# Designing a minibinder for a WhiB family regulator

The target is a WhiB family transcriptional regulator from Nocardia, or possibly one domain of it.

Target sequence: MTKTVTALDDSAPSTDWRNQAACAGHPDPDLWFPISSDDPATEAKKICWDYCPVRDVCGMIAVRTGEQYAVAGGYRTSDPDERAQLREWLGFGRSAASRVRCTECGATFSTRAKFNTCEDCRGFAPVEDLHRHINALLDAGRSARSIAASASVGVSTICKLAKKEDGWQNVHKTIARRILAITLDDVHAITLDADAVA

The site combines short helical stretches with loops. It offers nonpolar side chains (Pro29, Trp32, Phe33, Ile35, Tyr69) alongside charged and polar ones (Asp16, Arg18, Asn19, Asp30).

The binder is an 80-residue helical protein that meets the site mainly through helices 2 and 3.

Starting sequence: SAEKMIKLFKKLEEKGLLPKGFYEAGEKMYKKLIKDTKDDEKIKEYLISWAKFRVDQEGLSDEEKEKFLKNVEKVAKLLQ

In silico complex, binder last:
């Protein structure tokens, strides 16, 4: 069953959606305003995709308003190809939904967008859960590099989540699930083997 | 012109009609824009989009954001 969550009309969404954006309050807001055609806006895009729970709303508004300057919805809208990709990602111009199998959980869902994960898997998890879990792993003897390798995420992502340096409250569930899948039992087993050798 | 837009931002900030630091940030953006393009209309469009974004990013009440966004819109209309 597909739920209709966000209105796509011109009426303003709840005013608090902008306060939930990952770019809100960022110390360097000009990251979202690349000027040179050579600036790929990599950091701003990564923040939008990994940490912004309102990215799709932001992208829909950018398409409807004709935004051509900001990074919005995780796309550099000053690039015509990326503007077209944003429209395609969100399903603008499609008349019918397709049935899609979620690449994360295998559930089947329907969408007019080019989403490849279901609504639940496209969601976000509290950074606090990751912060606690990562620190439990570190306290049990895993290194940040080892955690990153096991979760298939960057070491810098592990370090940022361990310290909560950037103030983000949410992280994409795909990242969260990879980190949370690392169990403390595996750490205890490794520690016991080391003790047995000694 | 885009230069007049930046001067209007300064005057509005001095009167409390834009957030603190808005003019300084806008002047930095303007200086980057004039190095990239000479198209004054493009620079004005960039600055307006940037200005709306900056107001939205401030830790302001919704009432203050709406007020400041209206002031940015007024500048955009005056310089069309």
């Amino acid at each position: 069953m597909t739920k209709t969550v966000t209105a796509l009309d011109d009426s303003a969404p709840s005013t608090d959606w902008r306060n939930q954006a990952a770019c809100a309050g960022h110390p360097d807001p000009d990251l979202w305003f690349p000027i040179s055609s050579d600036d790929p806006a990599t950091e701003a895009k990564k923040i939008c995709w990994d940490y912004c729970p309102v990215r799709d709303v932001c992208g829909m508004i950018a398409v409807r308003t004709g935004e051509q300057y900001a990074v919005a919805g995780g796309y550099r809208t000053s690039d015509p190809d990326e503007r077209a990709q944003l429209r395609e990602w969100l399903g603008f111009g499609r008349s019918a939904a397709s049935r899609v199998r979620c690449t994360e959980c295998g559930a089947t869902f329907s969408t007019r967008a080019k989403f490849n994960t279901c609504e639940d898997c496209r969601g976000f998890a509290p950074v606090e859960d990751l912060h606690r879990h990562i620190n439990a792993l570190l306290d049990a003897g895993r290194s940040a590099r080892s955690i990153a390798a096991s979760a298939s995420v960057g070491v810098s992502t592990i370090c940022k989540l361990a310290k909560k340096e950037d103030g983000w409250q949410n992280v994409h569930k795909t990242i969260a699930r990879r980190i949370l899948a690392i169990t403390l039992d595996d750490v205890h087993a490794i520690t016991l083997d080391a003790d047995a050798v000694a | 012109s885009a230069e007049k837009m930046i001067k209007l931002f300064k005057k509005l900030e001095e009167k409390g009609l834009l957030p603190k630091g808005f003019y300084e940030a806008g002047e930095k953006m303007y200086k980057k824009l004039i190095k990239d393009t000479k198209d004054d209309e493009k620079i004005k469009e960039y600055l307006i989009s940037w200005a709306k974004f900056r107001v939205d990013q401030e830790g302001l009440s919704d009432e203050e954001k709406e007020k400041f966004l209206k002031n940015v819109e007024k500048v955009a209309k005056l310089l069309q």

Each round places mutations in the binder and compares the result with the template, the best design so far. All structures and effects described here are computed predictions, untested by experiment.

## Round 1

Q: What does Y46F+R54I do in helix 3?

A: It is predicted to diminish binding sharply. In the template, Tyr46 rests against the target's Tyr69, while Arg54 lies on target Pro29 and forms a salt bridge with Asp30. The mutations remove a hydroxyl and a positive charge, and the variant cannot be placed reliably. The missing charge is a plausible cause, but neither change is isolated.

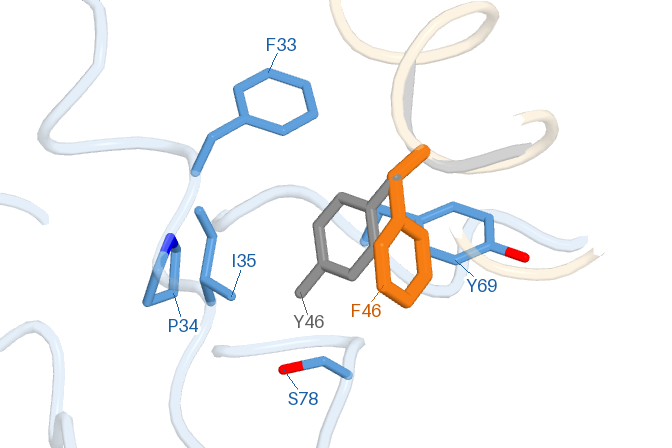
Y46F overlaid on the template's pose near target Phe33, Ile35 and Tyr69, with the old side chain gray, the new one orange and target residues blue. These views use one predicted model apiece and draw its polar contacts as dashes; the discussion ignores those that don't recur across predictions.

## Round 2

Q: How does D62I, in helix 4, fare?

A: A large boost in binding is predicted, and this becomes the template. Asp62 only grazes the target, whereas Ile62 sits against target Asp16, which also gains a salt bridge with binder Lys65. Removing a negative charge near Asp16 may relieve repulsion.

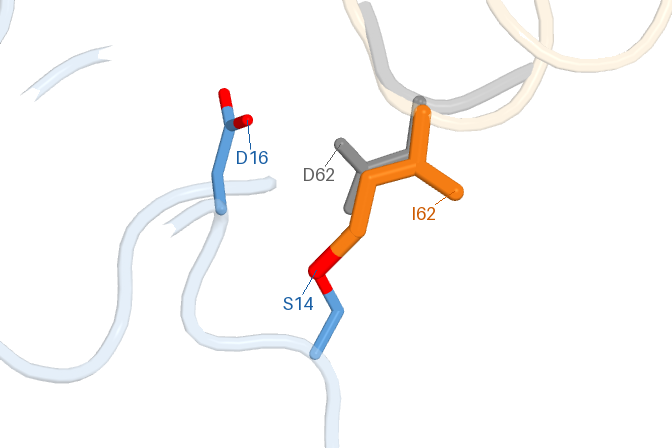
D62I beside target Ser14 and Asp16, with the old binder overlaid on the new pose.

## Round 3

Q: What follows from D40P+S49A in helix 3?

A: The pair is predicted to boost binding and is carried forward. Position 40 has no lasting target contact before or after. Ser49 hydrogen-bonds to target Glu67 and touches Tyr69; Ala49 gives up that bond and nestles against both Phe33 and Tyr69, although binder Tyr46 loses its hold on Phe33. A methyl group may suit these rings better than a hydroxyl, but the proline could also contribute.

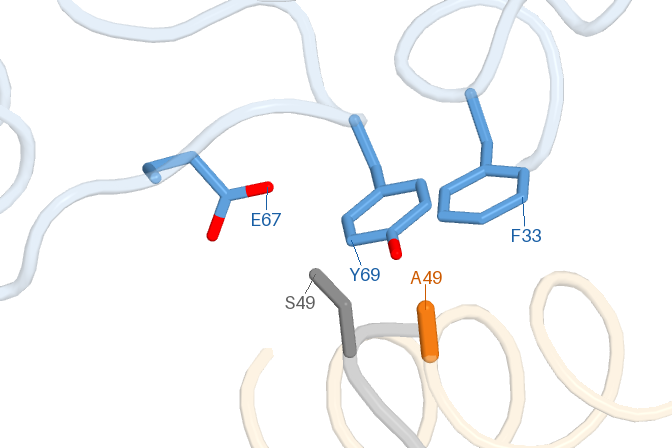
S49A among target Phe33, Glu67 and Tyr69.

## Round 4

Q: What about K28G+E45N+L60K?

A: Together they are predicted to diminish binding greatly, leaving no dependable pose. Lys28 in helix 2 and Leu60 in the loop after helix 3 only skim the target, but Glu45 in helix 3 leans on and hydrogen-bonds to target Tyr69. The shorter asparagine may not reach, and glycine may weaken helix 2; the effects cannot be separated.

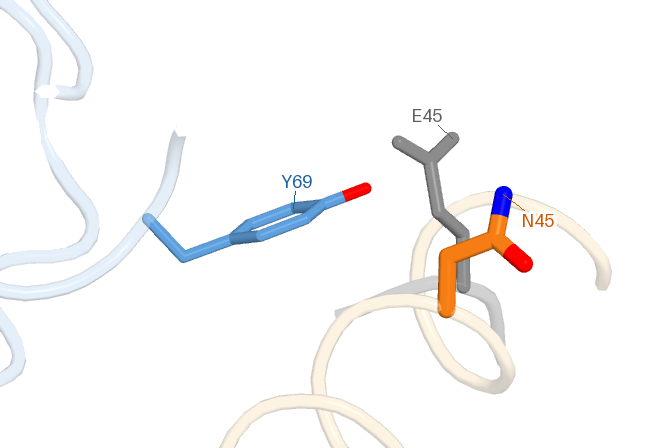
E45N near target Tyr69, overlaid on the template's pose.

## Round 5

Q: How does helix 2 respond to K28R+M29A?

A: The prediction is for greatly diminished binding. Met29 spreads across the target's Asp30, Phe33 and Ile35, while Ala29 scarcely reaches Ile35. Position 28 stays marginal with either side chain, so the loss of methionine's packing is the likelier explanation.

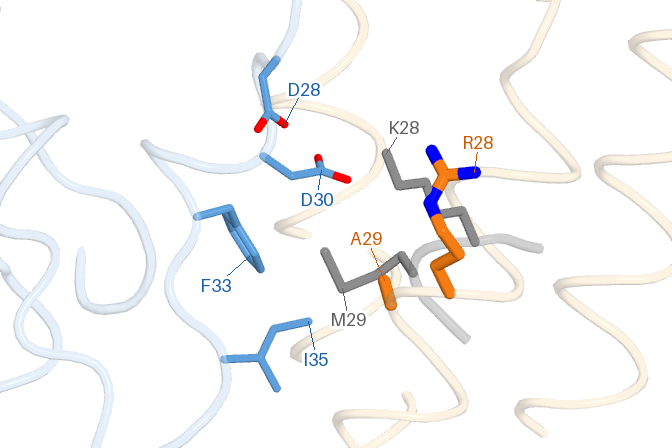
K28R+M29A with target Asp28, Asp30, Phe33 and Ile35.

## Round 6

Q: What is the effect of A49S+D56L in helix 3?

A: This combination is predicted to diminish binding. Ser49 recovers the hydrogen bond to target Glu67 but loses contact with Phe33. Leu56 still touches target Arg18, yet cannot form the salt bridge that Asp56 does. Either loss could matter.

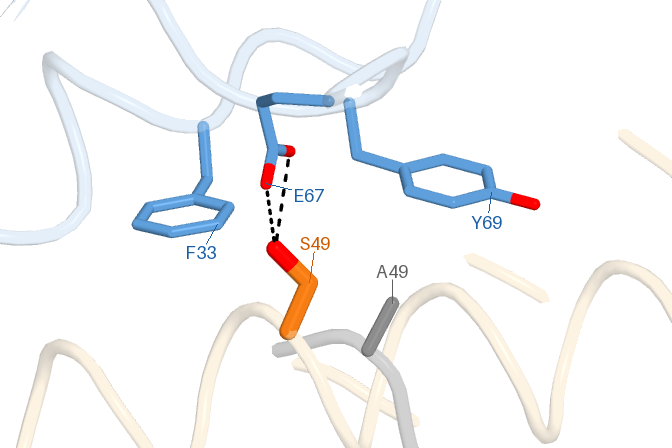
A49S among target Phe33, Glu67 and Tyr69.

## Round 7

Q: What does G59N do in the loop after helix 3?

A: Predicted binding is essentially unchanged, so the template stays. Gly59 brushes the target's Asn19 and Lys160, and Asn59 hydrogen-bonds to Lys160. Such a bond may gain little over the bonds both side chains could make with water.

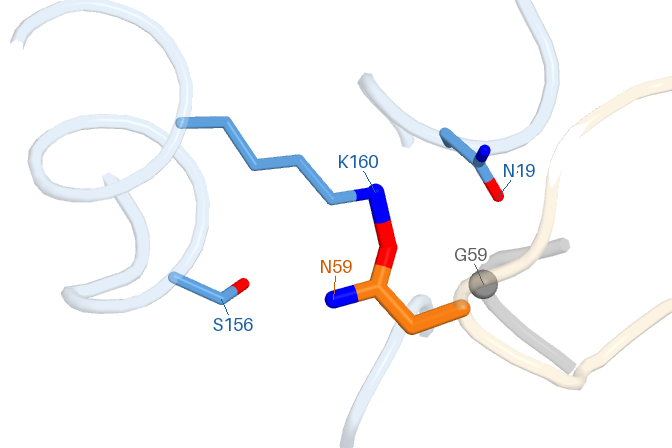
G59N near target Asn19, Ser156 and Lys160.

## Round 8

Q: And D36N+Y46W+G59N?

A: These are predicted to boost binding, giving a new template. In helix 2, Asp36 touches target Ser36, whereas Asn36 lies against target Ile35 and hydrogen-bonds to its backbone. Tyr46 contacts target Ile35 and Tyr69, and the broader Trp46 covers Phe33 as well. Asn59 now touches target Ser156, bonding to its side chain and backbone. Since G59N alone is neutral, the gain probably needs at least one of the other mutations.

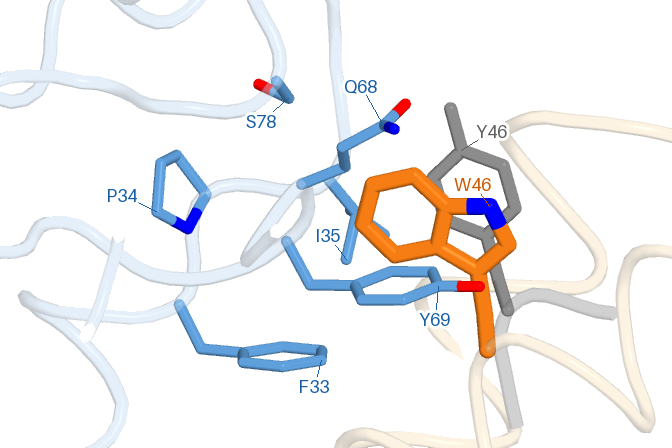
Y46W with target Phe33, Pro34, Ile35, Gln68, Tyr69 and Ser78.

## Round 9

Q: What happens with R54I by itself?

A: It is predicted to diminish binding severely, with no trustworthy pose. In this template Arg54 lies against target Pro29 without a steady salt bridge to Asp30. Its length or its charge near that acidic residue may still matter, and isoleucine offers neither. This mutation could also account for round 1.

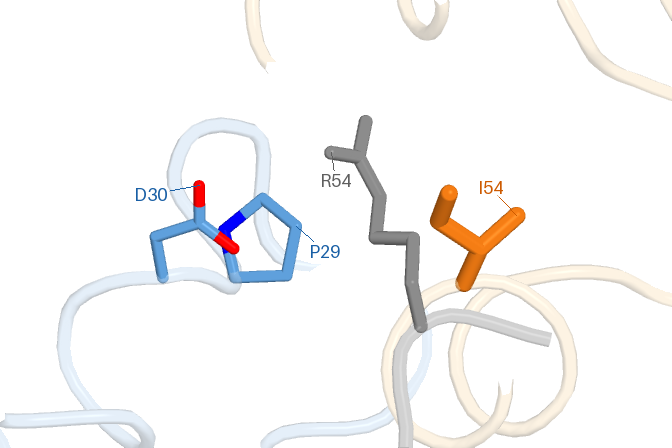
R54I near target Pro29 and Asp30, overlaid on the template's pose.

## Round 10

Q: How does R54Q+E58V compare?

A: Again binding is predicted to diminish steeply, and the pose is uncertain. Glu58, in the loop, hardly meets target Asn19. Glutamine at 54 is polar but shorter than arginine and uncharged, which fits a need for arginine beside target Pro29, though Val58 may share the blame.

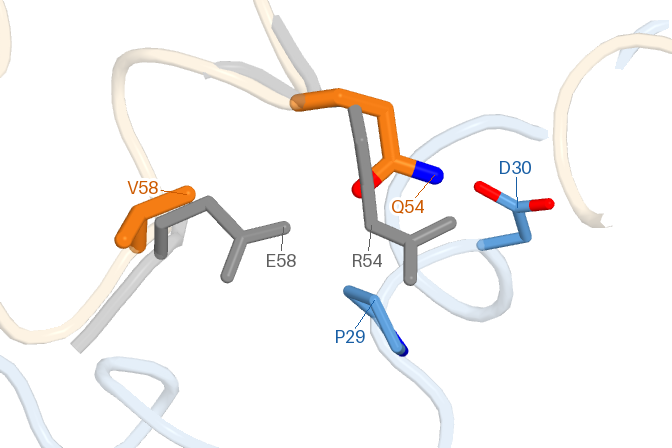
R54Q+E58V overlaid on the template's pose, with target Pro29 and Asp30.

## Round 11

Q: What does Q57F do at the end of helix 3?

A: A major loss of binding is predicted, and no convincing pose emerges. Gln57 fits against target Cys23 and Pro29, and its backbone hydrogen-bonds to that of Gly25. A rigid ring may be too bulky for this close approach.

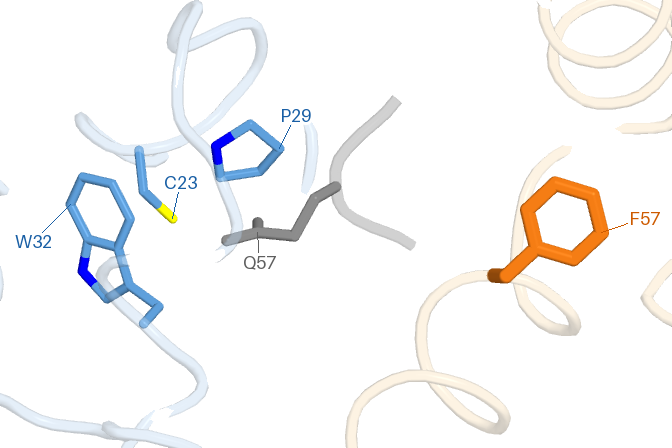
Q57F near target Cys23, Pro29 and Trp32, overlaid on the template's pose.

## Round 12

Q: What comes of R54N+N59S+I62Y?

A: The set is predicted to diminish binding heavily. It shortens the side chains touching target Pro29 and Ser156, and adds a large ring at 62, where isoleucine now only grazes the target. With no reliable pose the cause is open, though the other losses of Arg54 make that position a suspect.

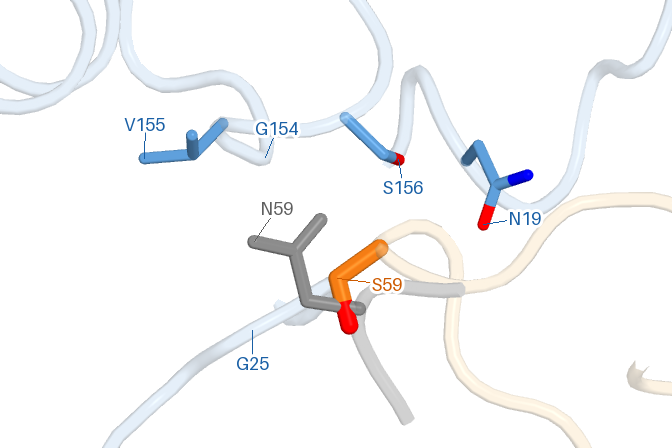
N59S near target Asn19, Gly25 and Ser156, overlaid on the template's pose.

## Round 13

Q: What about I62T?

A: It is predicted to leave binding about the same and is not kept. Ile62 skims the target's Ser14, Asp16 and Asn19, while Thr62 makes no lasting contact. This suggests that round 2 owes more to removing aspartate than to isoleucine's packing.

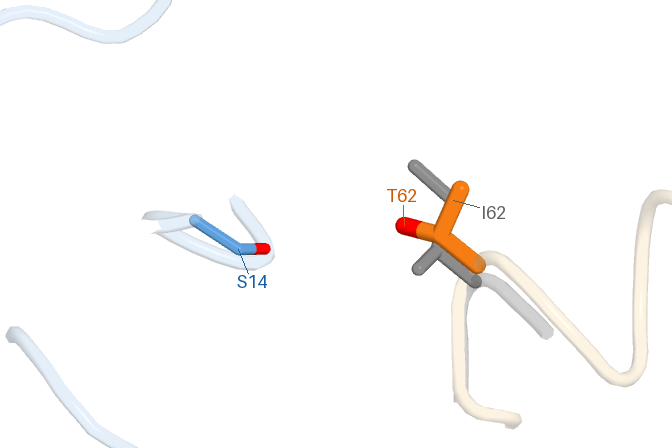
I62T near target Ser14, with the old binder overlaid on the new pose.

## Round 14

Q: How does L33W fare in helix 2?

A: Tryptophan is predicted to diminish binding markedly. Like Leu33 it touches target Ile35, and it also reaches Tyr69. However, binder Asn36 loses its bond to the Ile35 backbone and binder Ala49 loses target Phe33. The larger ring seems to push its neighbours out of place.

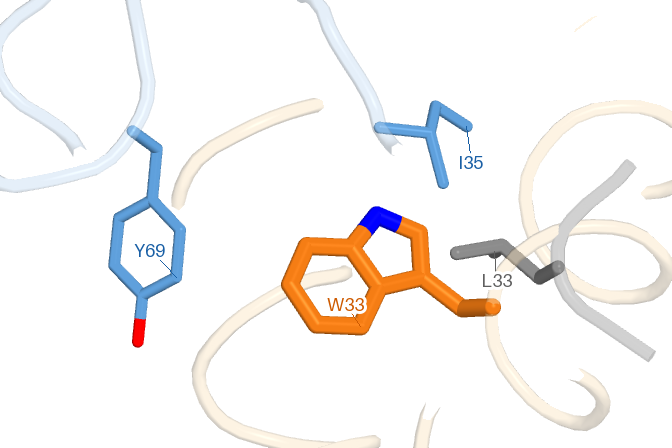
L33W with target Ile35 and Tyr69.

## Round 15

Q: What does W50K do in helix 3?

A: Binding is predicted to diminish by a wide margin. Trp50 hydrogen-bonds to target Asp30 and rests on Phe33; Lys50 forms a salt bridge with Asp30 and still touches Phe33. Nearby contacts lapse, including binder Phe53 with target Pro29 and binder Asn36 with the Ile35 backbone. A flexible charged chain apparently cannot replace the rigid, flat indole.

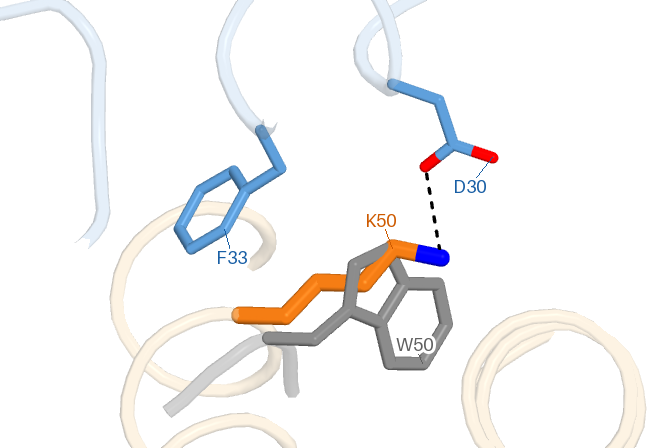
W50K with target Asp30 and Phe33.

## Round 16

Q: What is the result of A49G+L60A?

A: Much diminished binding is predicted. Gly49 hardly reaches the target's Phe33 and Tyr69, which Ala49 fits against, and Ala60 lacks Leu60's backbone hydrogen bond to target Asn19. Binder Glu45 also lets go of Tyr69, and new contacts elsewhere do not compensate. Glycine may leave a gap and loosen helix 3, but both mutations could contribute.

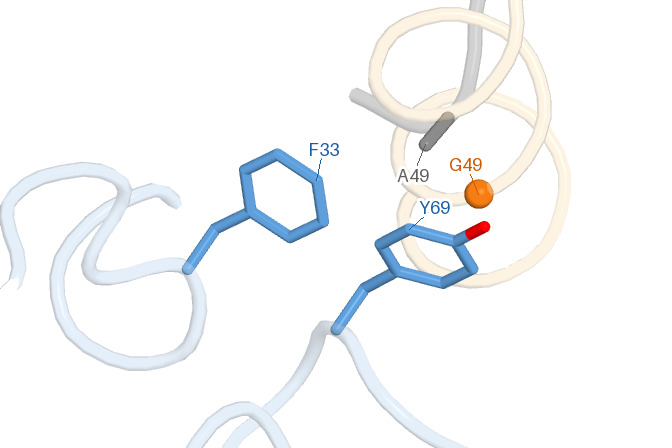
A49G with target Phe33 and Tyr69.

## Round 17

Q: What does M29P+L60W do?

A: It is predicted to diminish binding drastically, with no credible pose. Proline replaces the methionine covering target Asp30, Phe33 and Ile35, and may distort helix 2. Tryptophan may crowd the loop where Leu60's backbone bonds to target Asn19. Neither is isolated.

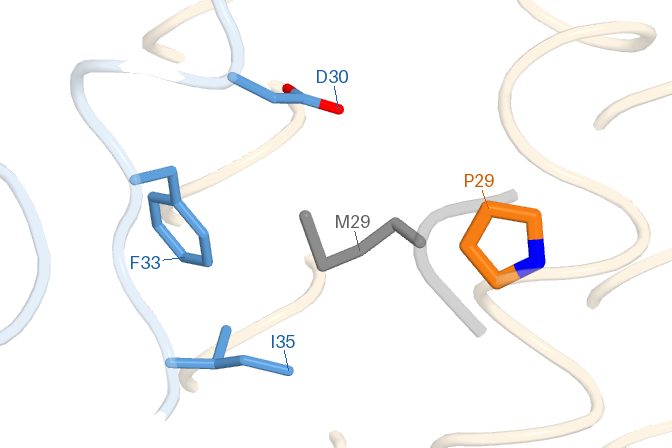
M29P near target Asp30, Phe33 and Ile35, overlaid on the template's pose.

## What this target wants

The best design is the template from round 8, carrying D36N+D40P+Y46W+S49A+G59N+D62I. Its interface is modelled with confidence, and its predicted binding is far better than the starting design's.

Final sequence: SAEKMIKLFKKLEEKGLLPKGFYEAGEKMYKKLIKNTKDPEKIKEWLIAWAKFRVDQENLSIEEKEKFLKNVEKVAKLLQ

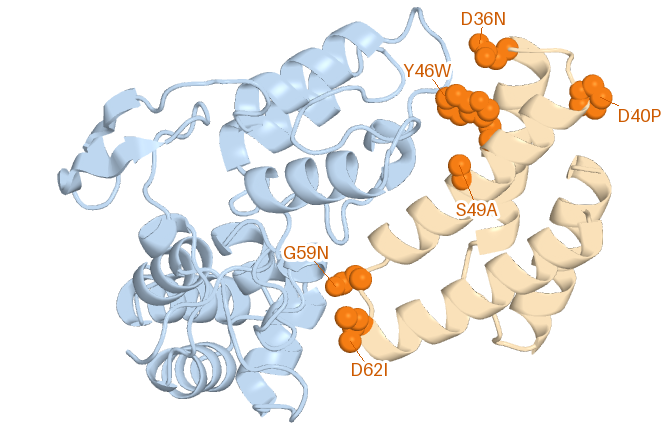
The final complex, with the target pale blue, the binder pale orange and side chains that differ from the start as orange spheres.

The predictions favor a closely fitted nonpolar surface over the target's Pro29, Phe33, Ile35 and Tyr69. The binder supplies it with a long side chain at Met29, a medium one at Leu33, a small one at Ala49, and aromatic rings at Trp46, Trp50 and Phe53. Single mutations argue most directly for keeping Leu33, Trp50, the long, positive Arg54 and the slender Gln57.

Around this core, the favored design pairs binder Asn36 with the target's Ile35 backbone, Glu45 with Tyr69, Asp56 with Arg18, Asn59 with Ser156, and both Lys65 and the Leu60 backbone with Asn19. The individual worth of these polar contacts is less certain. Position 62 does well with an uncharged residue, either isoleucine or threonine.

The predictions disfavor aspartate at 62, bulky rings at 33 and 57, lysine at 50 and replacement of Arg54. On evidence from combined mutations, they also disfavor shrinking Met29 or Ala49. An added hydrogen bond or salt bridge does not by itself improve predicted binding, especially when the surrounding fit suffers.